# Nanobody substitutions against a Sphingomonadaceae DUF1902 protein

A lone lysine stands out among the aspartates, small polar residues and hydrophobic side chains at this site on a DUF1902 domain-containing protein from Sphingomonadaceae. The binder is a nanobody, with binding loops CDR1, CDR2 and CDR3. All structures and binding effects here are computed, not measured.

Target sequence: MAEWTVRADYDPDSKSWYVFDSDVPGLSTGADSLEELEAKLPGMIVELLALNEHLFDDNSRINGPHSFRLVAHHEAFRAIAA

Starting nanobody: EVQLQASGGGFVQPGGSLRLSCAASGAPFSFLVRGWFRQAPGKEREFVSAITGNRREYHYYADSVKGRFTISRDNSKNTVYLQMNSLRAEDTATYYCAWSQDFLSSGDYAYWGQGTQVTVSS

Modelled complex:
């Protein structure tokens, strides 16, 4: 079973989560919540792997069952008001 | 509100070059997929190029433009570019930029700019 990593961060300006890094070639997406993002990822991953199959030496990784790990990142730095 | 402004079209001789720009306003959309499409009179709108990815950029081209066109972006300016080299008469069309939250080579994009005309003739 091939495992893919999807790393997301929160953008406070757009109030949404977005993918900033992944080993799925070309994955670029976002959603208003992590639950919504997680729900759309399976279809997008399958589509992008098919579109980019030429980047892989053989099809065993991209034709088998897939799983993904969604890793949420967020860091905030704020001053505390007096 | 997202607004897309495409520019850089014009008249050019065969073998010439043009650089198209598409600037977005209304929010930071560095994570959005950006694409270029074109439509010649009497023809269907066709895919030209798209750029995806975050740290690593992934570039996609229609077969008719591979090796001649280069897509790029400047996220600090919310702008995508299409460098068109070795232009041919069949590249004459109105060029449109489009942005989407999802990668869609089918052209089902959420945001579309006004077109810019490219005319290649001797």
């Amino acid at each position: 079973m091939a495992e893919w990593t999807v790393r997301a961060d929160y953008d406070p300006d757009s109030k949404s989560w977005y993918v900033f890094d992944s080993d799925v070639p070309g994955l670029s997406t976002g959603a208003d919540s992590l639950e919504e993002l997680e729900a759309k990822l399976p279809g997008m991953i399958v589509e992008l792997l098919a579109l980019n199959e030429h980047l892989f030496d053989d099809n065993s990784r991209i034709n088998g069952p897939h799983s993904f790990r969604l890793v949420a990142h967020h860091e905030a730095f704020r001053a505390i008001a007096a | 509100e997202v607004q897309l402004q495409a520019s850089g079209g014009g008249f050019v001789q065969p073998g010439g070059s043009l650089r198209l720009s598409c600037a977005a306003s209304g929010a930071p959309f560095s994570f959005l997929v950006r694409g270029w499409f074109r439509q010649a009179p009497g023809k269907e709108r066709e895919f030209v190029s798209a750029i995806t990815g975050n740290r690593r950029e992934y570039h996609y081209y229609a077969d008719s433009v591979k090796g001649r066109f280069t897509i790029s972006r400047d996220n600090s300016k919310n702008t995508v570019y299409l460098q068109m080299n070795s232009l041919r008469a069949e590249d004459t069309a109105t060029y449109y930029c489009a942005w989407s939250q999802d990668f869609l080579s089918s052209g089902d994009y959420a945001y579309w700019g006004q077109g810019t005309q490219v005319t290649v003739s001797s």

Numbering is sequential along each chain and follows no antibody scheme. Substitutions are always in the binder.

## 1. Y58S and F103V

This variant replaces aromatic residues in CDR2 and CDR3 with smaller ones. Their original contacts are unknown, because the starting design cannot be reliably placed on the target. Computed against the start, the pair is negative for binding and is dropped. The variant's placement is also uncertain, so contacts cannot explain the loss.

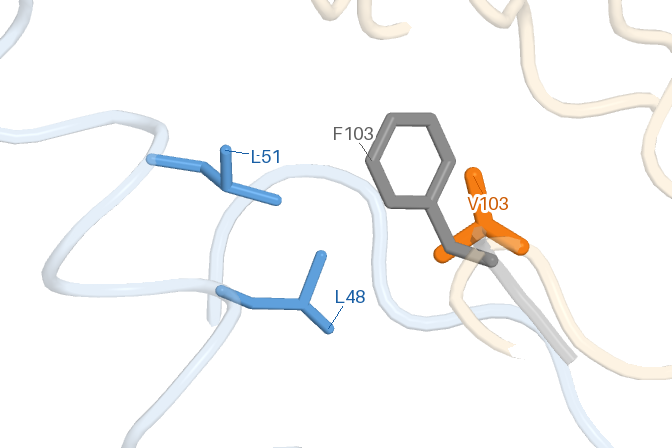
F103V near target L48 and L51, with the old side chain gray, the new one orange and target residues blue. Each close-up shows one of several predicted models, with close polar atoms joined by dashes; a bond that most other predictions lack is treated as absent in the text.

## 2. Q101P

Proline replaces CDR3 Q101, whose partners are unknown. The predicted effect on binding is null, and Q101 stays. The backbone of P101 hydrogen-bonds to target T29, apparently without net benefit.

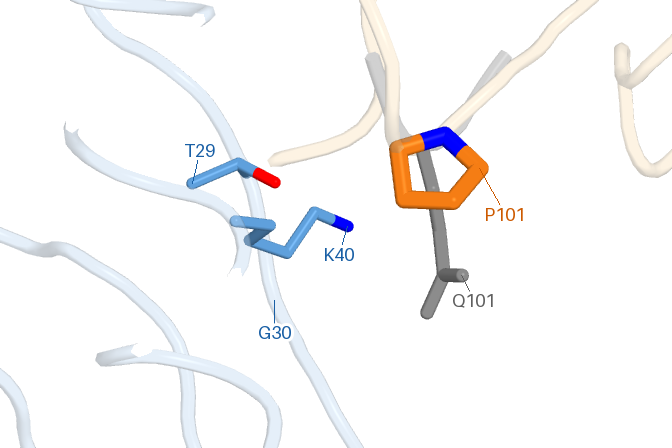
Q101P beside target T29, G30 and K40.

## 3. N54V

N54 in CDR2, also without defined contacts, becomes a hydrophobic valine. N54V is expected to leave binding as is and is not kept. V54 rests against target F20, but that contact alone seems insufficient.

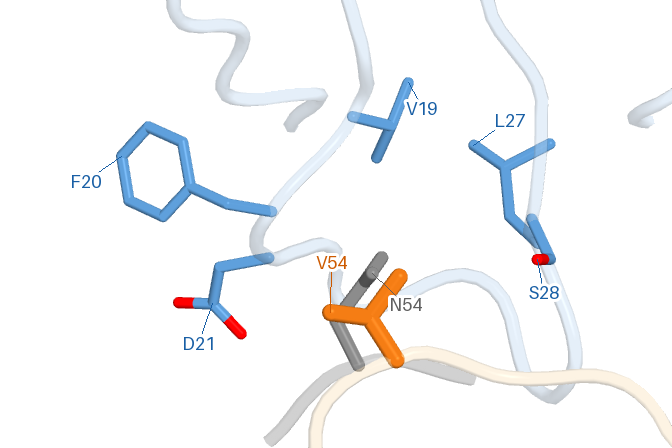
N54V with target V19, F20, D21, L27 and S28.

## 4. F31Y

This substitution adds a hydroxyl to CDR1 F31, whose contacts are unresolved. In the prediction it neither helps nor hurts binding, so the start remains the best design so far. The variant still has no reliable position on the target.

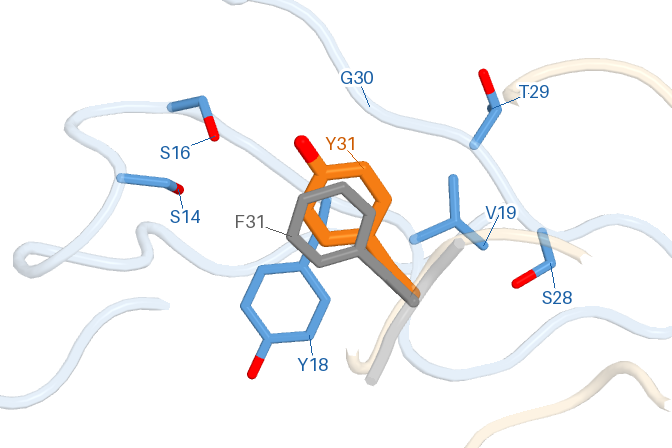
F31Y near target S14, S16, Y18 and G30.

## 5. N54W

The small amide of N54, with no established partner, gives way to a bulky indole. With N54W, the modelled complex is about as stable as before, and N54 stays. W54 only grazes target F20, which suggests that its extra surface goes largely unused.

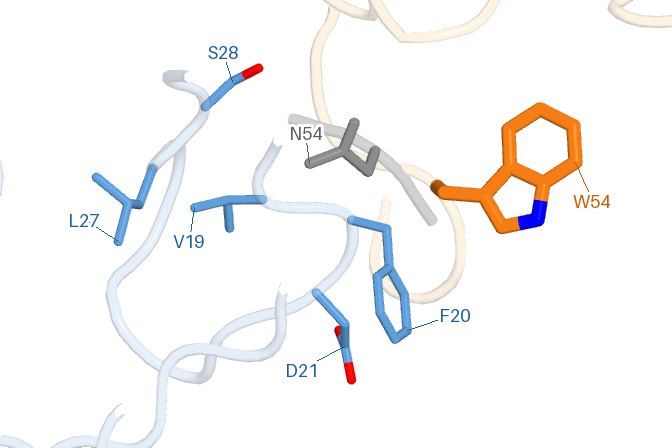
N54W with target V19, F20, D21, L27 and S28.

## 6. F31I and G53K

F31 becomes a branched aliphatic residue, while CDR2 G53 gains a long, charged side chain. Neither has known starting contacts. This binder is predicted to bind less tightly and is set aside. Its placement remains unresolved, and either substitution could be responsible.

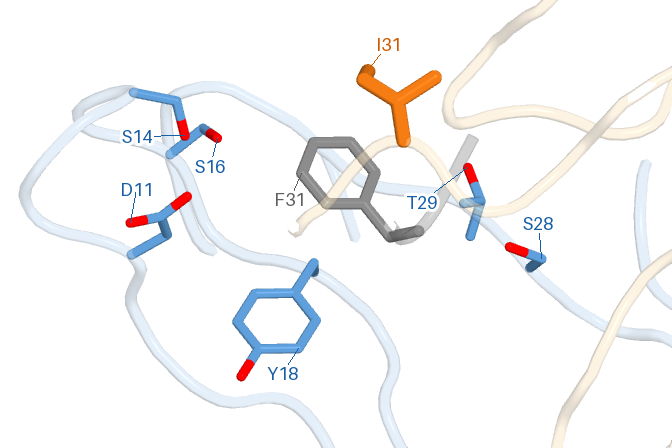
F31I near target D11, S14, Y18 and T29.

## 7. F31W and Q101R

F31 grows into tryptophan and Q101 into arginine, again from undefined contacts. Against the starting design, the computed outcome is positive for binding, and both are carried forward.

W31 hydrogen-bonds to target D11 and lies against Y18, T29 and G30, while its backbone bonds to target S28. R101 forms a salt bridge with target D32 and a backbone hydrogen bond to T29. The indole offers a broad face plus a hydrogen-bond donor, and arginine complements an acidic surface. Both plausibly help, but this variant does not separate them.

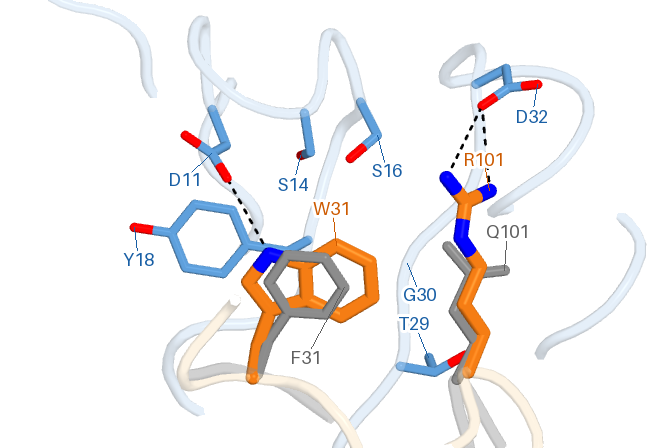
F31W and Q101R with target D11, Y18, T29, G30 and D32.

## 8. V33S

CDR1 V33, which sits against target S28, becomes serine. The predicted effect is favorable, making this the best design so far.

S33 hydrogen-bonds to target S28, so a small polar partner probably suits that serine better than a hydrophobic one. Its neighbors adjust too. W31 gains packing with target D11 and a hydrogen bond to S14 but loses its S28 and T29 contacts. Binder T52 trades a bond to the target's G26 backbone for packing against S28.

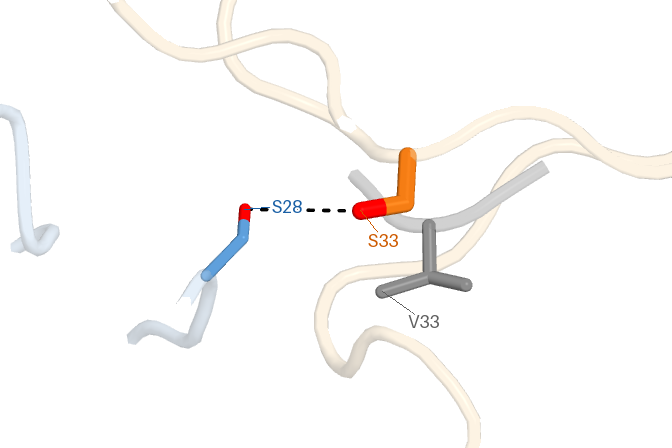
V33S beside target S28.

## 9. S105L and A110Q

Leucine and glutamine replace CDR3 residues that make no lasting target contact. The pair is expected to improve binding, and both are kept.

L105 meets L51 on a target helix, while Q110 finds no stable partner. W31 loses its recently gained D11 packing and S14 bond. The hydrophobic contact between the leucines is the likelier source of the gain, though S105L is not tested alone.

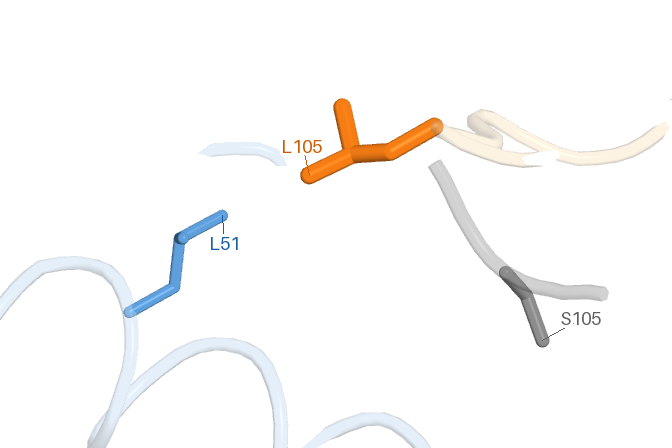
S105L near target L51, with the old binder laid onto the new pose.

## 10. F29S

Serine replaces CDR1 F29, whose ring lies against target loop residues D13 and S14. In the prediction this hurts binding, so F29 stays.

S29 hydrogen-bonds to target D11 and S14. Binder T52 switches from packing to hydrogen bonding with target S28, and binder N54 loses its bonds to the backbone of target V19 and L27. The new polar contacts apparently cannot repay the lost ring and the disturbance in CDR2.

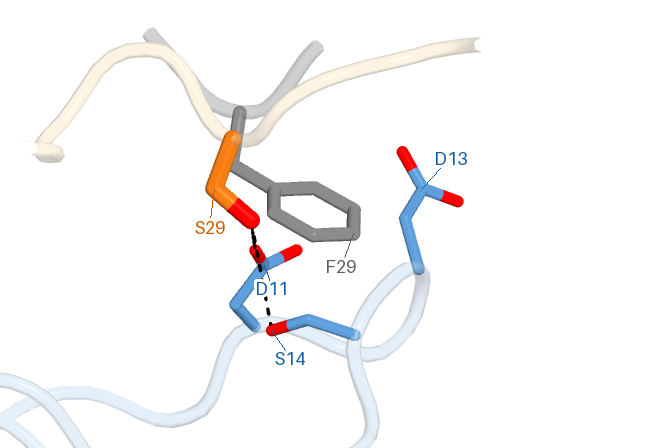
F29S with target D11, D13 and S14.

## 11. W31V

Valine replaces W31, which bonds to target D11 and touches Y18 and G30. With W31V, the modelled complex is far less stable, and tryptophan is retained.

V31 makes no persistent contact. Binder F29 shifts from target D13 and S14 to Y18, binder P28 and S30 pick up contacts, and binder T52 loses its packing with target S28. Valine probably fails because it has neither the indole's reach nor its donor.

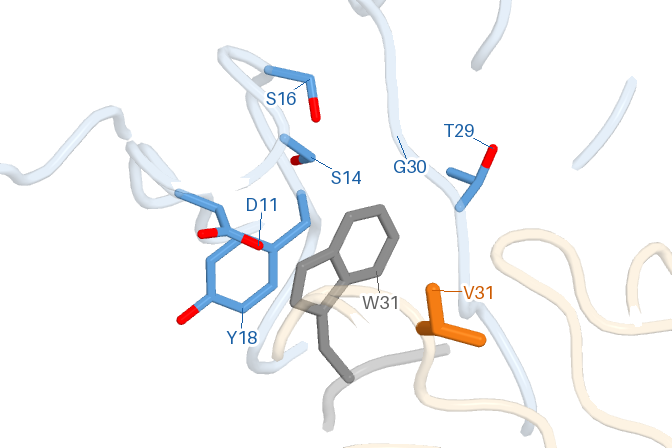
W31V near target D11, Y18, T29 and G30.

## 12. S33F

S33, hydrogen-bonded to target S28, becomes phenylalanine. Following S33F, the binder is predicted to bind less tightly, so serine stays.

F33 touches target S28 without the hydrogen bond, and binder T52 loses its packing there. Binder F103 takes over from L105 at target L51, while binder Y58 reaches target L55. As with valine, a hydrophobic side chain seems a poorer match here, and the ring's bulk may displace its neighbors.

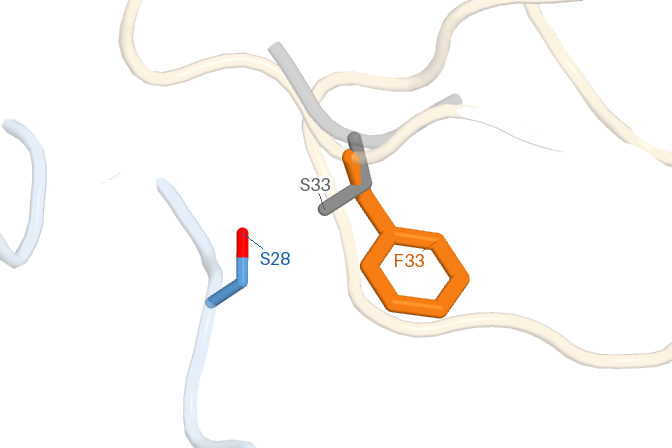
S33F beside target S28.

## 13. S33D and L105Q

This variant puts a charge on the partner of target S28 and makes the partner of target L51 polar. Computed against the best design so far, it is strongly negative for binding and is discarded.

D33 still hydrogen-bonds to target S28, but Q105 hardly reaches L51. Binder R55 loses its backbone bond with target F20, while R101 gains one with target G30. Lost hydrophobic packing and an added carboxylate near an acidic surface may both contribute, in unknown proportions.

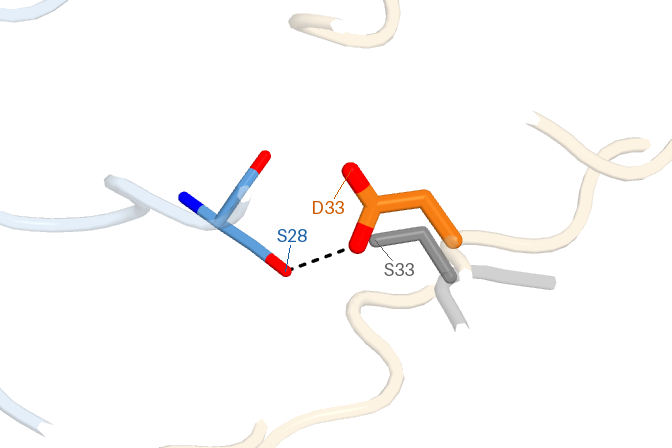
S33D beside target S28.

## 14. F103S

Serine replaces CDR3 F103, which pairs backbone to backbone with target S28. The predicted effect is unfavorable, and F103 is retained.

S103 only brushes target E47. The backbone pairing disappears, as does the bond from binder S33 to target S28, although W31 and R101 regain contacts with target T29. Serine has the same backbone groups, so the ring probably acts indirectly by holding the loop in position.

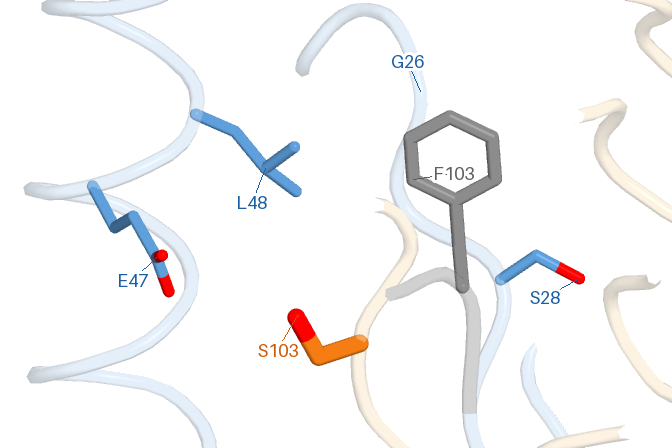
F103S with target G26, S28, E47 and L48.

## 15. D102S

CDR3 D102 hydrogen-bonds to target T29 and forms a salt bridge with K40, the site's lone lysine. D102S is expected to weaken binding and is not kept. S102 hydrogen-bonds to both target residues, which points to the missing negative charge as the likely cost.

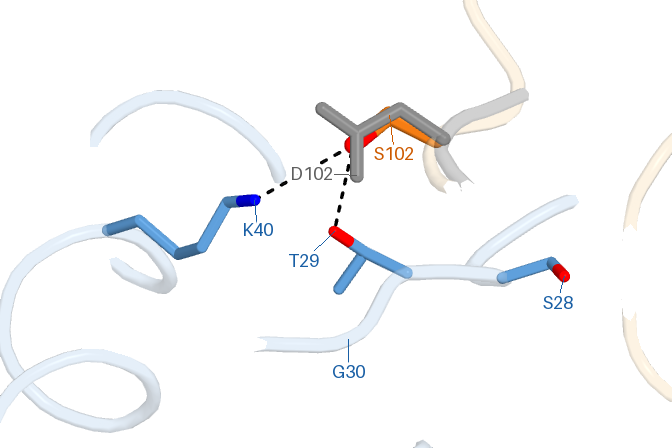
D102S with target S28, T29, G30 and K40.

## 16. S100N

Asparagine replaces CDR3 S100, which has no sustained contact with the target. In the prediction this helps binding, and it is carried forward. N100 makes no sustained contact either, so the contacts do not explain the gain. An effect on loop shape is possible.

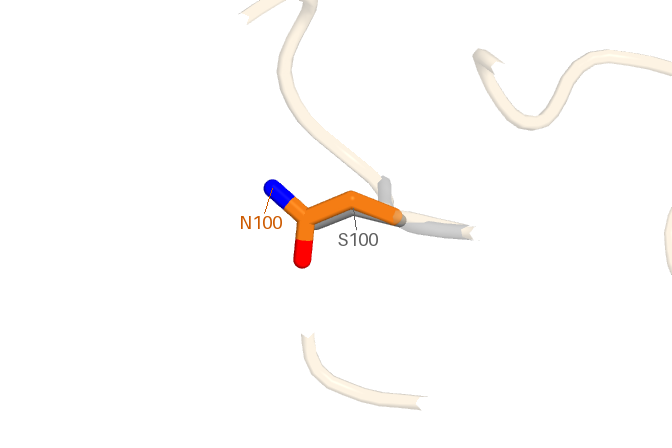
S100N, with no target residue close enough to be drawn.

## 17. D102Q

A longer, neutral glutamine replaces D102, which here touches target M44 alongside its T29 hydrogen bond and K40 salt bridge. With D102Q, the modelled complex is less stable, so aspartate stays.

Q102 lies against target T29 and M44 and hydrogen-bonds to K40. Serine and glutamine both reach the lysine yet fall short, suggesting that a neutral hydrogen bond cannot replace the charge pair.

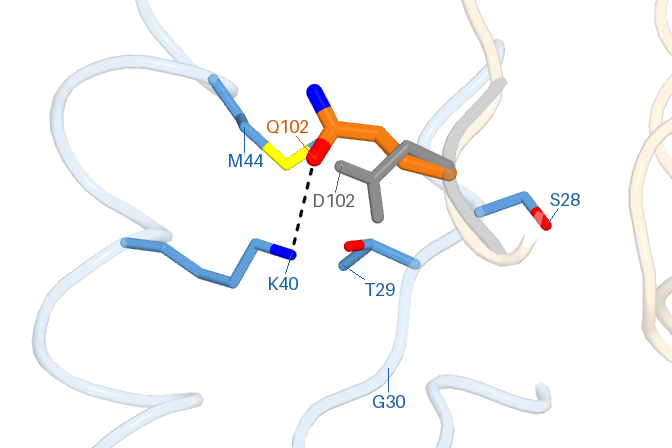
D102Q with target T29, K40 and M44.

## What the predictions favor

The best design overall is variant 16, carrying F31W, V33S, S100N, Q101R, S105L and A110Q. It is predicted to bind far better than the start, with moderate confidence in the modelled interface.

Final nanobody: EVQLQASGGGFVQPGGSLRLSCAASGAPFSWLSRGWFRQAPGKEREFVSAITGNRREYHYYADSVKGRFTISRDNSKNTVYLQMNSLRAEDTATYYCAWNRDFLLSGDYQYWGQGTQVTVSS

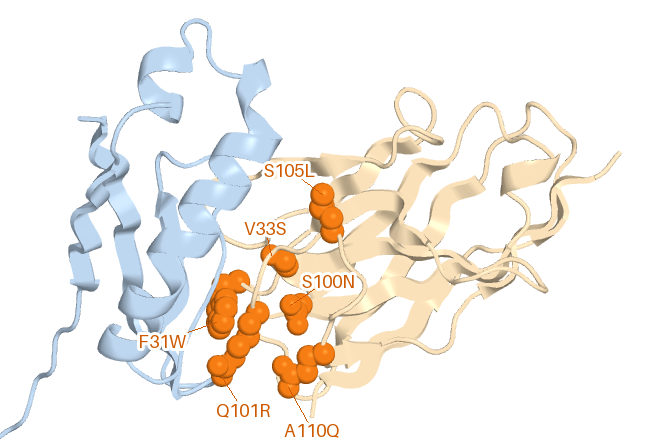
The final complex, with the target pale blue, the binder pale orange and side chains that differ from the start as orange spheres.

In CDR1, the predictions favor tryptophan at 31 to engage target D11, Y18 and G30, phenylalanine at 29 against target D13 and S14, and a small, neutral hydrogen-bonding residue at 33 near target S28.

In CDR3, they favor aspartate at 102 opposite target K40, and phenylalanine at 103, where the backbone pairs with target S28. Arginine at 101 facing target D32 and leucine at 105 facing target L51 also fit, though each gain comes from a paired substitution. Asparagine at 100 is preferred for reasons that remain unclear.

CDR2 and the adjoining framework keep their original residues. T52 touches target G26 and S28, N54 and R55 bond to the target backbone around F20, R56 forms a salt bridge with target D21, and Y58 and Y60 meet target N52 and L51, respectively. These positions are less thoroughly tested, and hydrophobic replacements at 54 bring no predicted gain in the starting design.

The predictions argue against shrinking the aromatics at 29, 31 or 103, neutralizing 102, adding bulk at 33, or combining an acid at 33 with a polar residue at 105.